Designing a minibinder against a Bacillota glycosyltransferase

The target is a glycosyltransferase family 2 protein from Bacillota, or possibly one domain of it.

Target sequence: MKLLTVTIPSYNSQDYMENAVKSLLGSRDDVEIIIVDDGSTDRTGAIGDALEEEYPDVIRCIHQENGGHGEAVNTGIRYATGLF

The site spans target strand residues L4 to S10, helix residues including Y16, N19, S23, D30, H69 and V73, and loop residues such as L3, S13 and F84. The binder has 80 residues and three helices.

Starting binder: SEVEKIQKKISKVLKKILKYLRESPDDNEALEIVLELLDEMYILPKQLAIELGESTQSAKDMIGILKFTIMSKMQENINQ

The two are predicted to dock like this:
Amino acid sequence: MKLLTVTIPSYNSQDYMENAVKSLLGSRDDVEIIIVDDGSTDRTGAIGDALEEEYPDVIRCIHQENGGHGEAVNTGIRYATGLF
Amino acid sequence: SEVEKIQKKISKVLKKILKYLRESPDDNEALEIVLELLDEMYILPKQLAIELGESTQSAKDMIGILKFTIMSKMQENINQ
């Protein structure tokens, strides 16, 4: 169980999402990263899957139909397993 | 690069937050310090998106979600 879950809601934000995730990887022993791809039409979802494949013990990438930013946030909260 | 500088700032603040959460998770004075660190970090994800030429829409809630989590724990500590 990780100390902290960090949820990254993402919609058509491939470069932001990838670079945000990378900024957290120095703490990967302590964090769970949940990427929520909110129905992106660019490379966001594919890059999220690649990050999960590279760091499967840290990163989970969840895909959903575009429901808006609040729905993506709620999805991250539902899947969180961190102590915080 | 400017992206790397922003990423390093995010990483440093996150490490400070994690130290408080690891060492003092039930101490609401320590959790108040975590909230202050989150306020200092508030603009960094938005700056990252701007530097990359993207909308800040996806960046706006990462810190807000963390603040909600910390505030919920502080309330739980009070109720115990």
């Amino acid at each position: 169980m990780k100390l902290l879950t960090v949820t990254i809601p993402s919609y058509n934000s491939q470069d932001y999402m990838e670079n945000a995730v990378k900024s957290l990887l120095g703490s990967r022993d302590d964090v769970e990263i949940i990427i929520v791809d909110d129905g992106s039409t660019d490379r966001t979802g594919a890059i999220g899957d690649a990050l999960e494949e590279e760091y499967p013990d840290v990163i989970r990438c969840i895909h959903q139909e575009n429901g808006g930013h609040g729905e993506a946030v709620n999805t991250g909260i539902r899947y969180a397993t961190g102590l915080f | 690069s400017e992206v790397e500088k922003i990423q390093k700032k995010i990483s440093k603040v996150l490490k400070k937050i994690l130290k408080y959460l690891r060492e003092s998770p039930d101490d609401n004075e320590a959790l108040e310090i975590v909230l202050e660190l989150l306020d200092e970090m508030y603009i960094l994800p938005k700056q990252l998106a701007i530097e990359l030429g993207e909308s800040t829409q996806s960046a706006k809630d990462m810190i807000g979600i963390l603040k909600f989590t910390i505030m919920s724990k502080m309330q739980e500590n009070i109720n115990q």

All structures and outcomes here are computed, and nothing is measured at the bench. Each mutant is compared with the reference, the best design so far, which at first is the starting binder. Residues belong to the binder unless identified as the target's.

What happens with A49E and I70Q together?

Result: The mutant ranks far worse. In helix 2, E49 lies against target Y16 as A49 does. In helix 3, I70 rests on target F84, whereas Q70 hydrogen-bonds to that residue's backbone and touches target L4. Both changes put polar groups beside hydrophobic surfaces, which may be costly, but their effects cannot be separated.

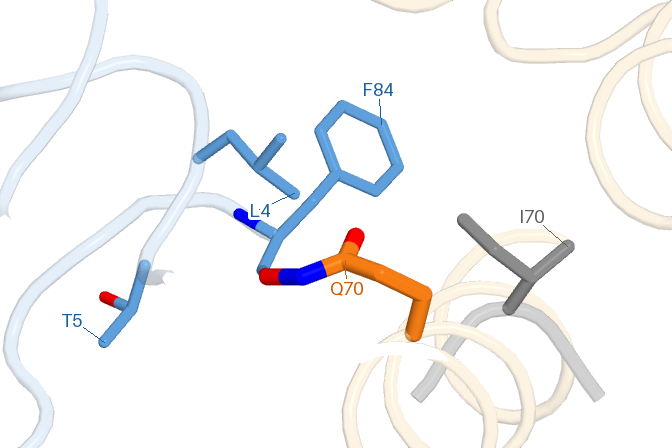
I70Q with target L4, T5 and F84, showing the old side chain in gray, the new one in orange and the target in blue. Throughout, dashed lines are the polar contacts of just the one model drawn; the description keeps to bonds found in a majority of the models.

How does I10S in helix 1 fare?

Result: It ranks about level with the reference and is not kept. I10 sits against target S23, which the shorter serine only grazes. Elsewhere, S58 loses its hydrogen bonds to target Y11 and S13, while other contacts form, including Q57 with target H69. The bulk of I10 appears dispensable.

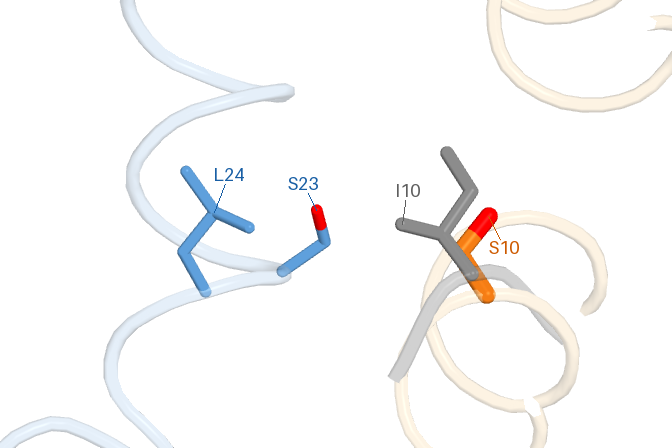
I10S with target S23 and L24.

What does L18W in helix 1 do?

Result: It brings a large predicted loss. L18 nestles among target L3, L4, D30 and V31, and with tryptophan there the binder cannot be placed reliably. The large, rigid ring probably does not fit a space that suits leucine.

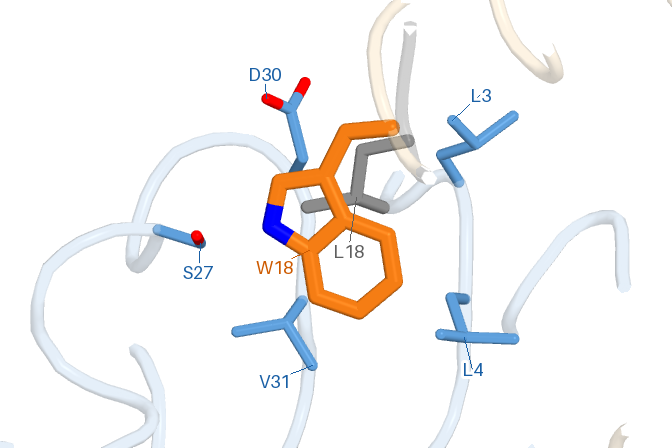
L18W with target L3, L4, S27, D30 and V31.

And L18W combined with A59T?

Result: This mutant also underperforms badly in silico. In the reference, L18 fills its hydrophobic niche and A59, in helix 3, touches target Y16. The mutant's position on the target is too uncertain to read new contacts. Since L18W alone has a similar effect, little can be learned about T59.

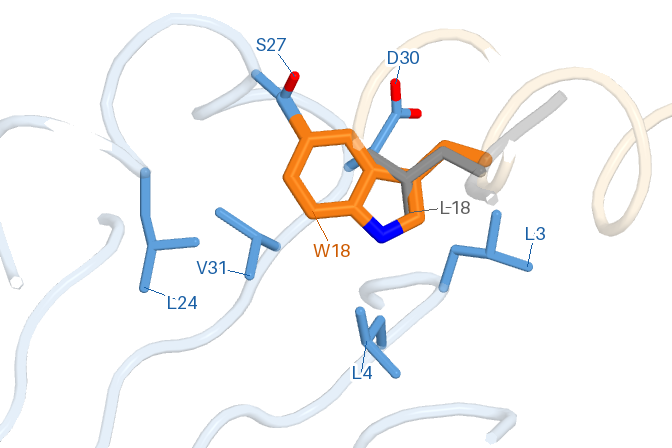
L18W, from the mutant with A59T, beside target L3, L4, L24, S27, D30 and V31.

What about reversing a charge in helix 1 with R22E?

Result: The ranking is essentially unchanged, and the reference stays. R22 forms a salt bridge with target D30, while E22 puts a like charge near it. The salt bridge may be worth little, or shifts elsewhere may compensate, such as a new backbone hydrogen bond between M62 and target T7.

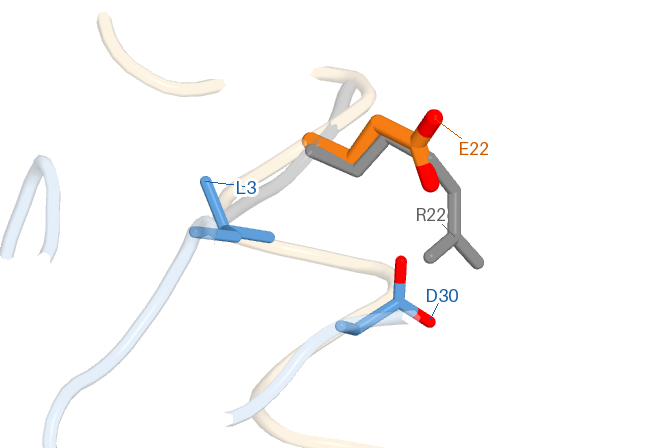
R22E with target L3 and D30.

How do L21F and I65F perform together?

Result: The pair is expected to make a weaker binder. In helix 1, F21 keeps the leucine's contacts with target L3 and F84. In helix 3, I65 lies against target T7 and V73, but F65 leaves both for target I77. That displacement could explain the loss, though neither change is tested alone.

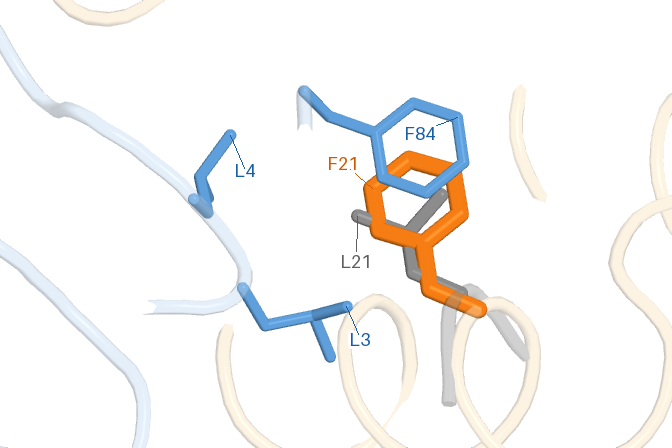
L21F with target L3, L4 and F84.

What is the effect of E32K in helix 2?

Result: There is no clear predicted gain or loss, and the change is dropped. Neither glutamate nor lysine makes lasting contact with the target, which probably explains why either charge is tolerated.

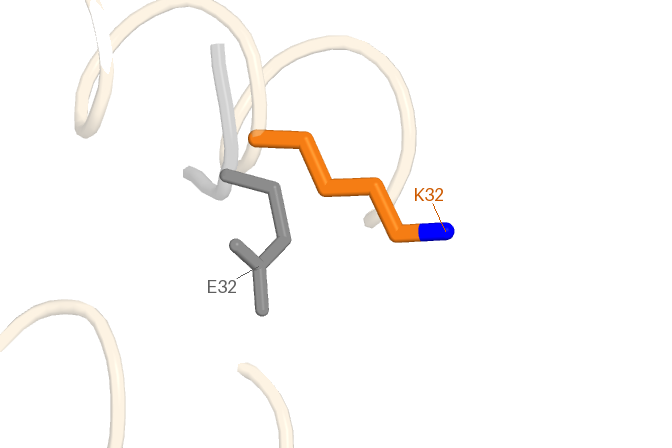
E32K, with no target residue near enough to draw.

What comes of E23D in helix 1?

Result: The mutant outperforms the reference in silico and replaces it. Neither acidic side chain touches the target consistently. Elsewhere, L21 gains contact with target L4, L31 with target F84 and Q57 with target H69, while S58 loses its hydrogen bonds to target Y11 and S13. Much the same shifts accompany I10S without benefit, so the contacts do not really explain the gain.

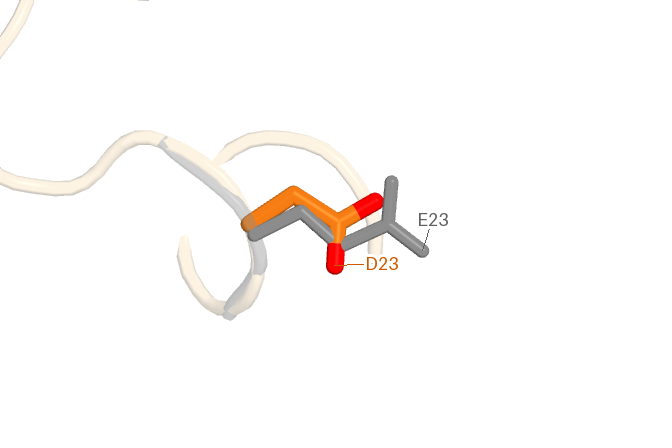
E23D, with no target residue close enough to show.

How does N77L in helix 3 compare?

Result: It ties, roughly, with the E23D reference and is not carried forward. Like asparagine, leucine finds no steady partner on the target, so the added hydrophobic surface seems to go unused.

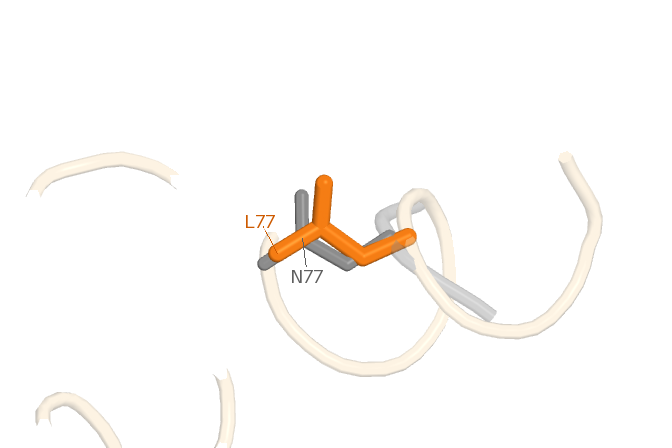
N77L, with no target residue in drawing range.

What happens when R22V is paired with D61N?

Result: The predicted loss is large. V22 gives up the salt bridge with target D30 and just brushes target L3. In helix 3, D61 touches target P9, H69 and V73 and hydrogen-bonds to the histidine. N61 keeps that bond and the valine contact, but loses the proline contact and the negative charge. Because R22E is tolerated, suspicion falls on D61N, although valine's poor helix propensity could also matter.

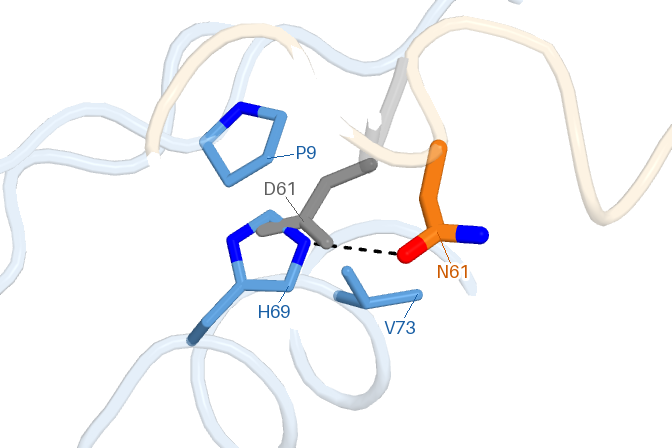
D61N with target P9, H69 and V73.

What does L66M in helix 3 do?

Result: The mutant ranks much like the reference, which is retained. L66 touches target L4 and V6, and methionine touches only V6. A flexible hydrophobic side chain of similar size seems to be an adequate substitute.

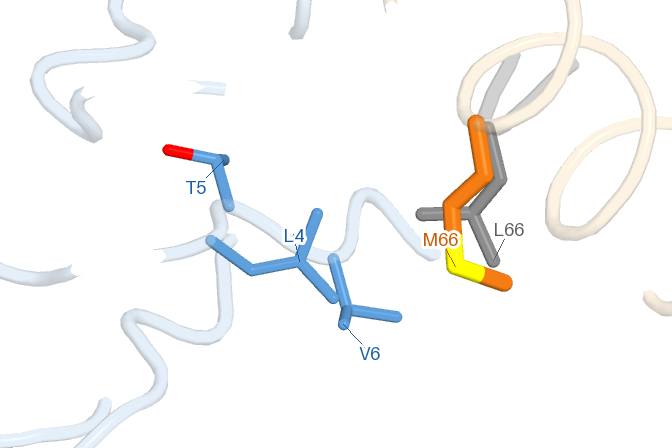
L66M with target L4, T5 and V6.

What about M62Y, also in helix 3?

Result: It is expected to be a much weaker binder. M62 lies across target V6 and I8, while tyrosine keeps only V6. Nearby, S58 trades its hydrogen bond to the backbone of target P9 for one to target S13, and Q57 and D61 lose contact with target H69 and V73, respectively. The stiff ring probably disturbs the fit of the helix along the strand.

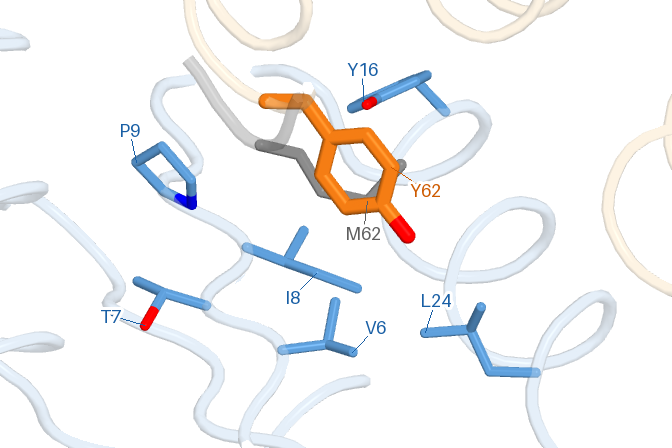
M62Y with target V6, T7, I8, P9, Y16 and L24.

How do P45A and T69V fare together?

Result: They give a predicted gain, and this mutant becomes the reference. In helix 2, P45 leans on target Y16, which alanine hardly reaches. In helix 3, V69 meets target F84 as threonine does, with a methyl in place of the hydroxyl. Valine may suit the aromatic ring better, and alanine may steady its helix, but neither can be credited alone. The contacts of L21 with target L4 and L31 with target F84 disappear.

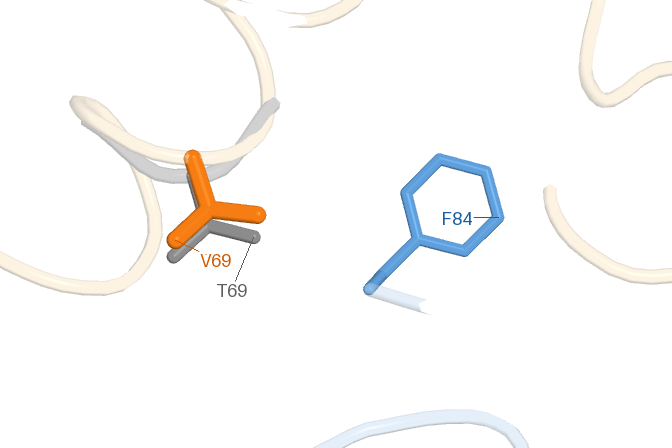
T69V with target F84.

What do A45E and S58E do as a pair?

Result: The ranking hardly moves, and neither is kept. E45 hydrogen-bonds to target Y16, which alanine scarcely touches. S58, in helix 3, contacts Y16 too and bonds to the backbone of target P9. E58 instead bonds to target S13 and the Y11 backbone, and lies against target S10, S13 and Y16. The cost of taking charged groups out of water may cancel the extra contacts.

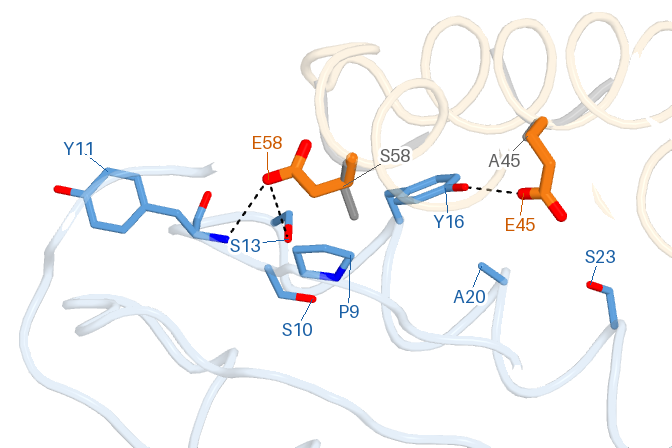
S58E and A45E with target P9, S10, Y11, S13, Y16, A20 and S23.

What is the effect of R22K?

Result: Predicted binding is about the same, so arginine stays. Lysine preserves the salt bridge with target D30 and adds contact with target L3. Together with R22E, this suggests that the position accepts long side chains of either charge.

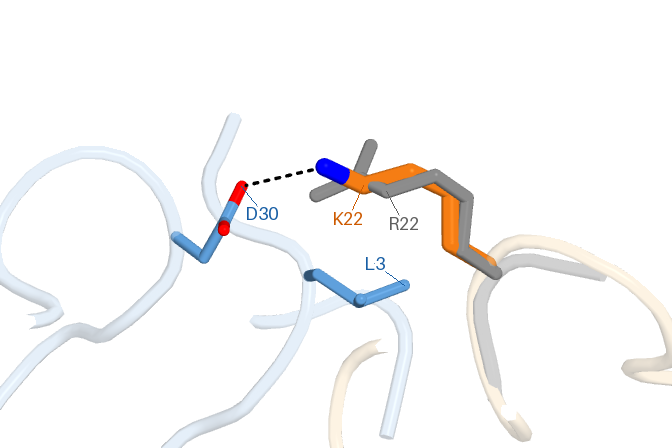
R22K with target L3 and D30.

What happens with A49Y and A59W?

Result: The mutant ranks far below the reference. Both alanines sit against target Y16. Y49 makes no stable target contact, and W59 reaches target A20 and S23 instead. L48 also loses contact with target Y16 and N19, and Q7 loses its hydrogen bond to the N19 side chain. The rings probably crowd this region, though their separate effects are unknown.

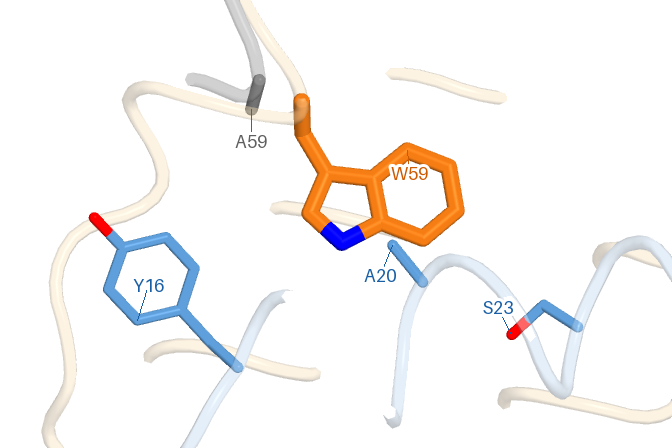
A59W with target Y16, A20 and S23.

The best design overall carries E23D, P45A and T69V. It ranks far better than the starting binder, and its interface is predicted with confidence.

Best binder: SEVEKIQKKISKVLKKILKYLRDSPDDNEALEIVLELLDEMYILAKQLAIELGESTQSAKDMIGILKFVIMSKMQENINQ

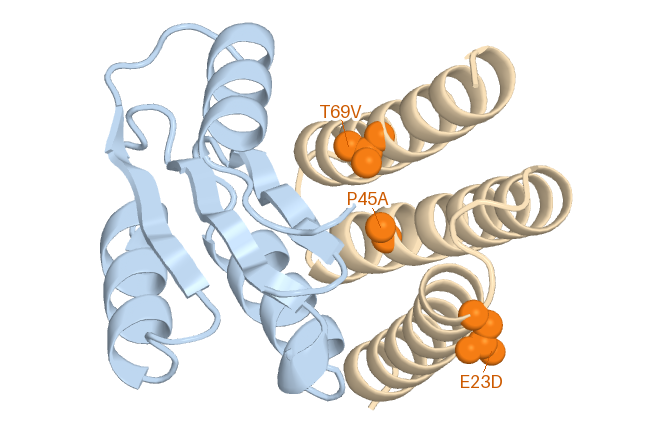
The whole final complex, with the target pale blue, the binder pale orange and side chains that differ from the start as orange spheres.

What does this target want from a binder?

The predictions favor aliphatic side chains along the target's hydrophobic strand: L18 against target L3, L4 and V31, M62 against target V6 and I8, I65 against target T7, P9 and V73, and leucine or methionine at 66. L21, V69 and I70 give target F84 nonpolar company. Around target Y16, they favor keeping L48 and the small A49 and A59. The modelled polar anchors include Q7 with target N19 and D61 with target H69, while positions 10, 22, 32 and 77 appear more forgiving. D23 is favored for reasons that remain unclear.

The clearest things to avoid are tryptophan at 18 and tyrosine at 62. Paired changes also caution, less firmly, against aromatic rings at 21, 49, 59 and 65, polar side chains at 49 and 70, and removing the charge at 61.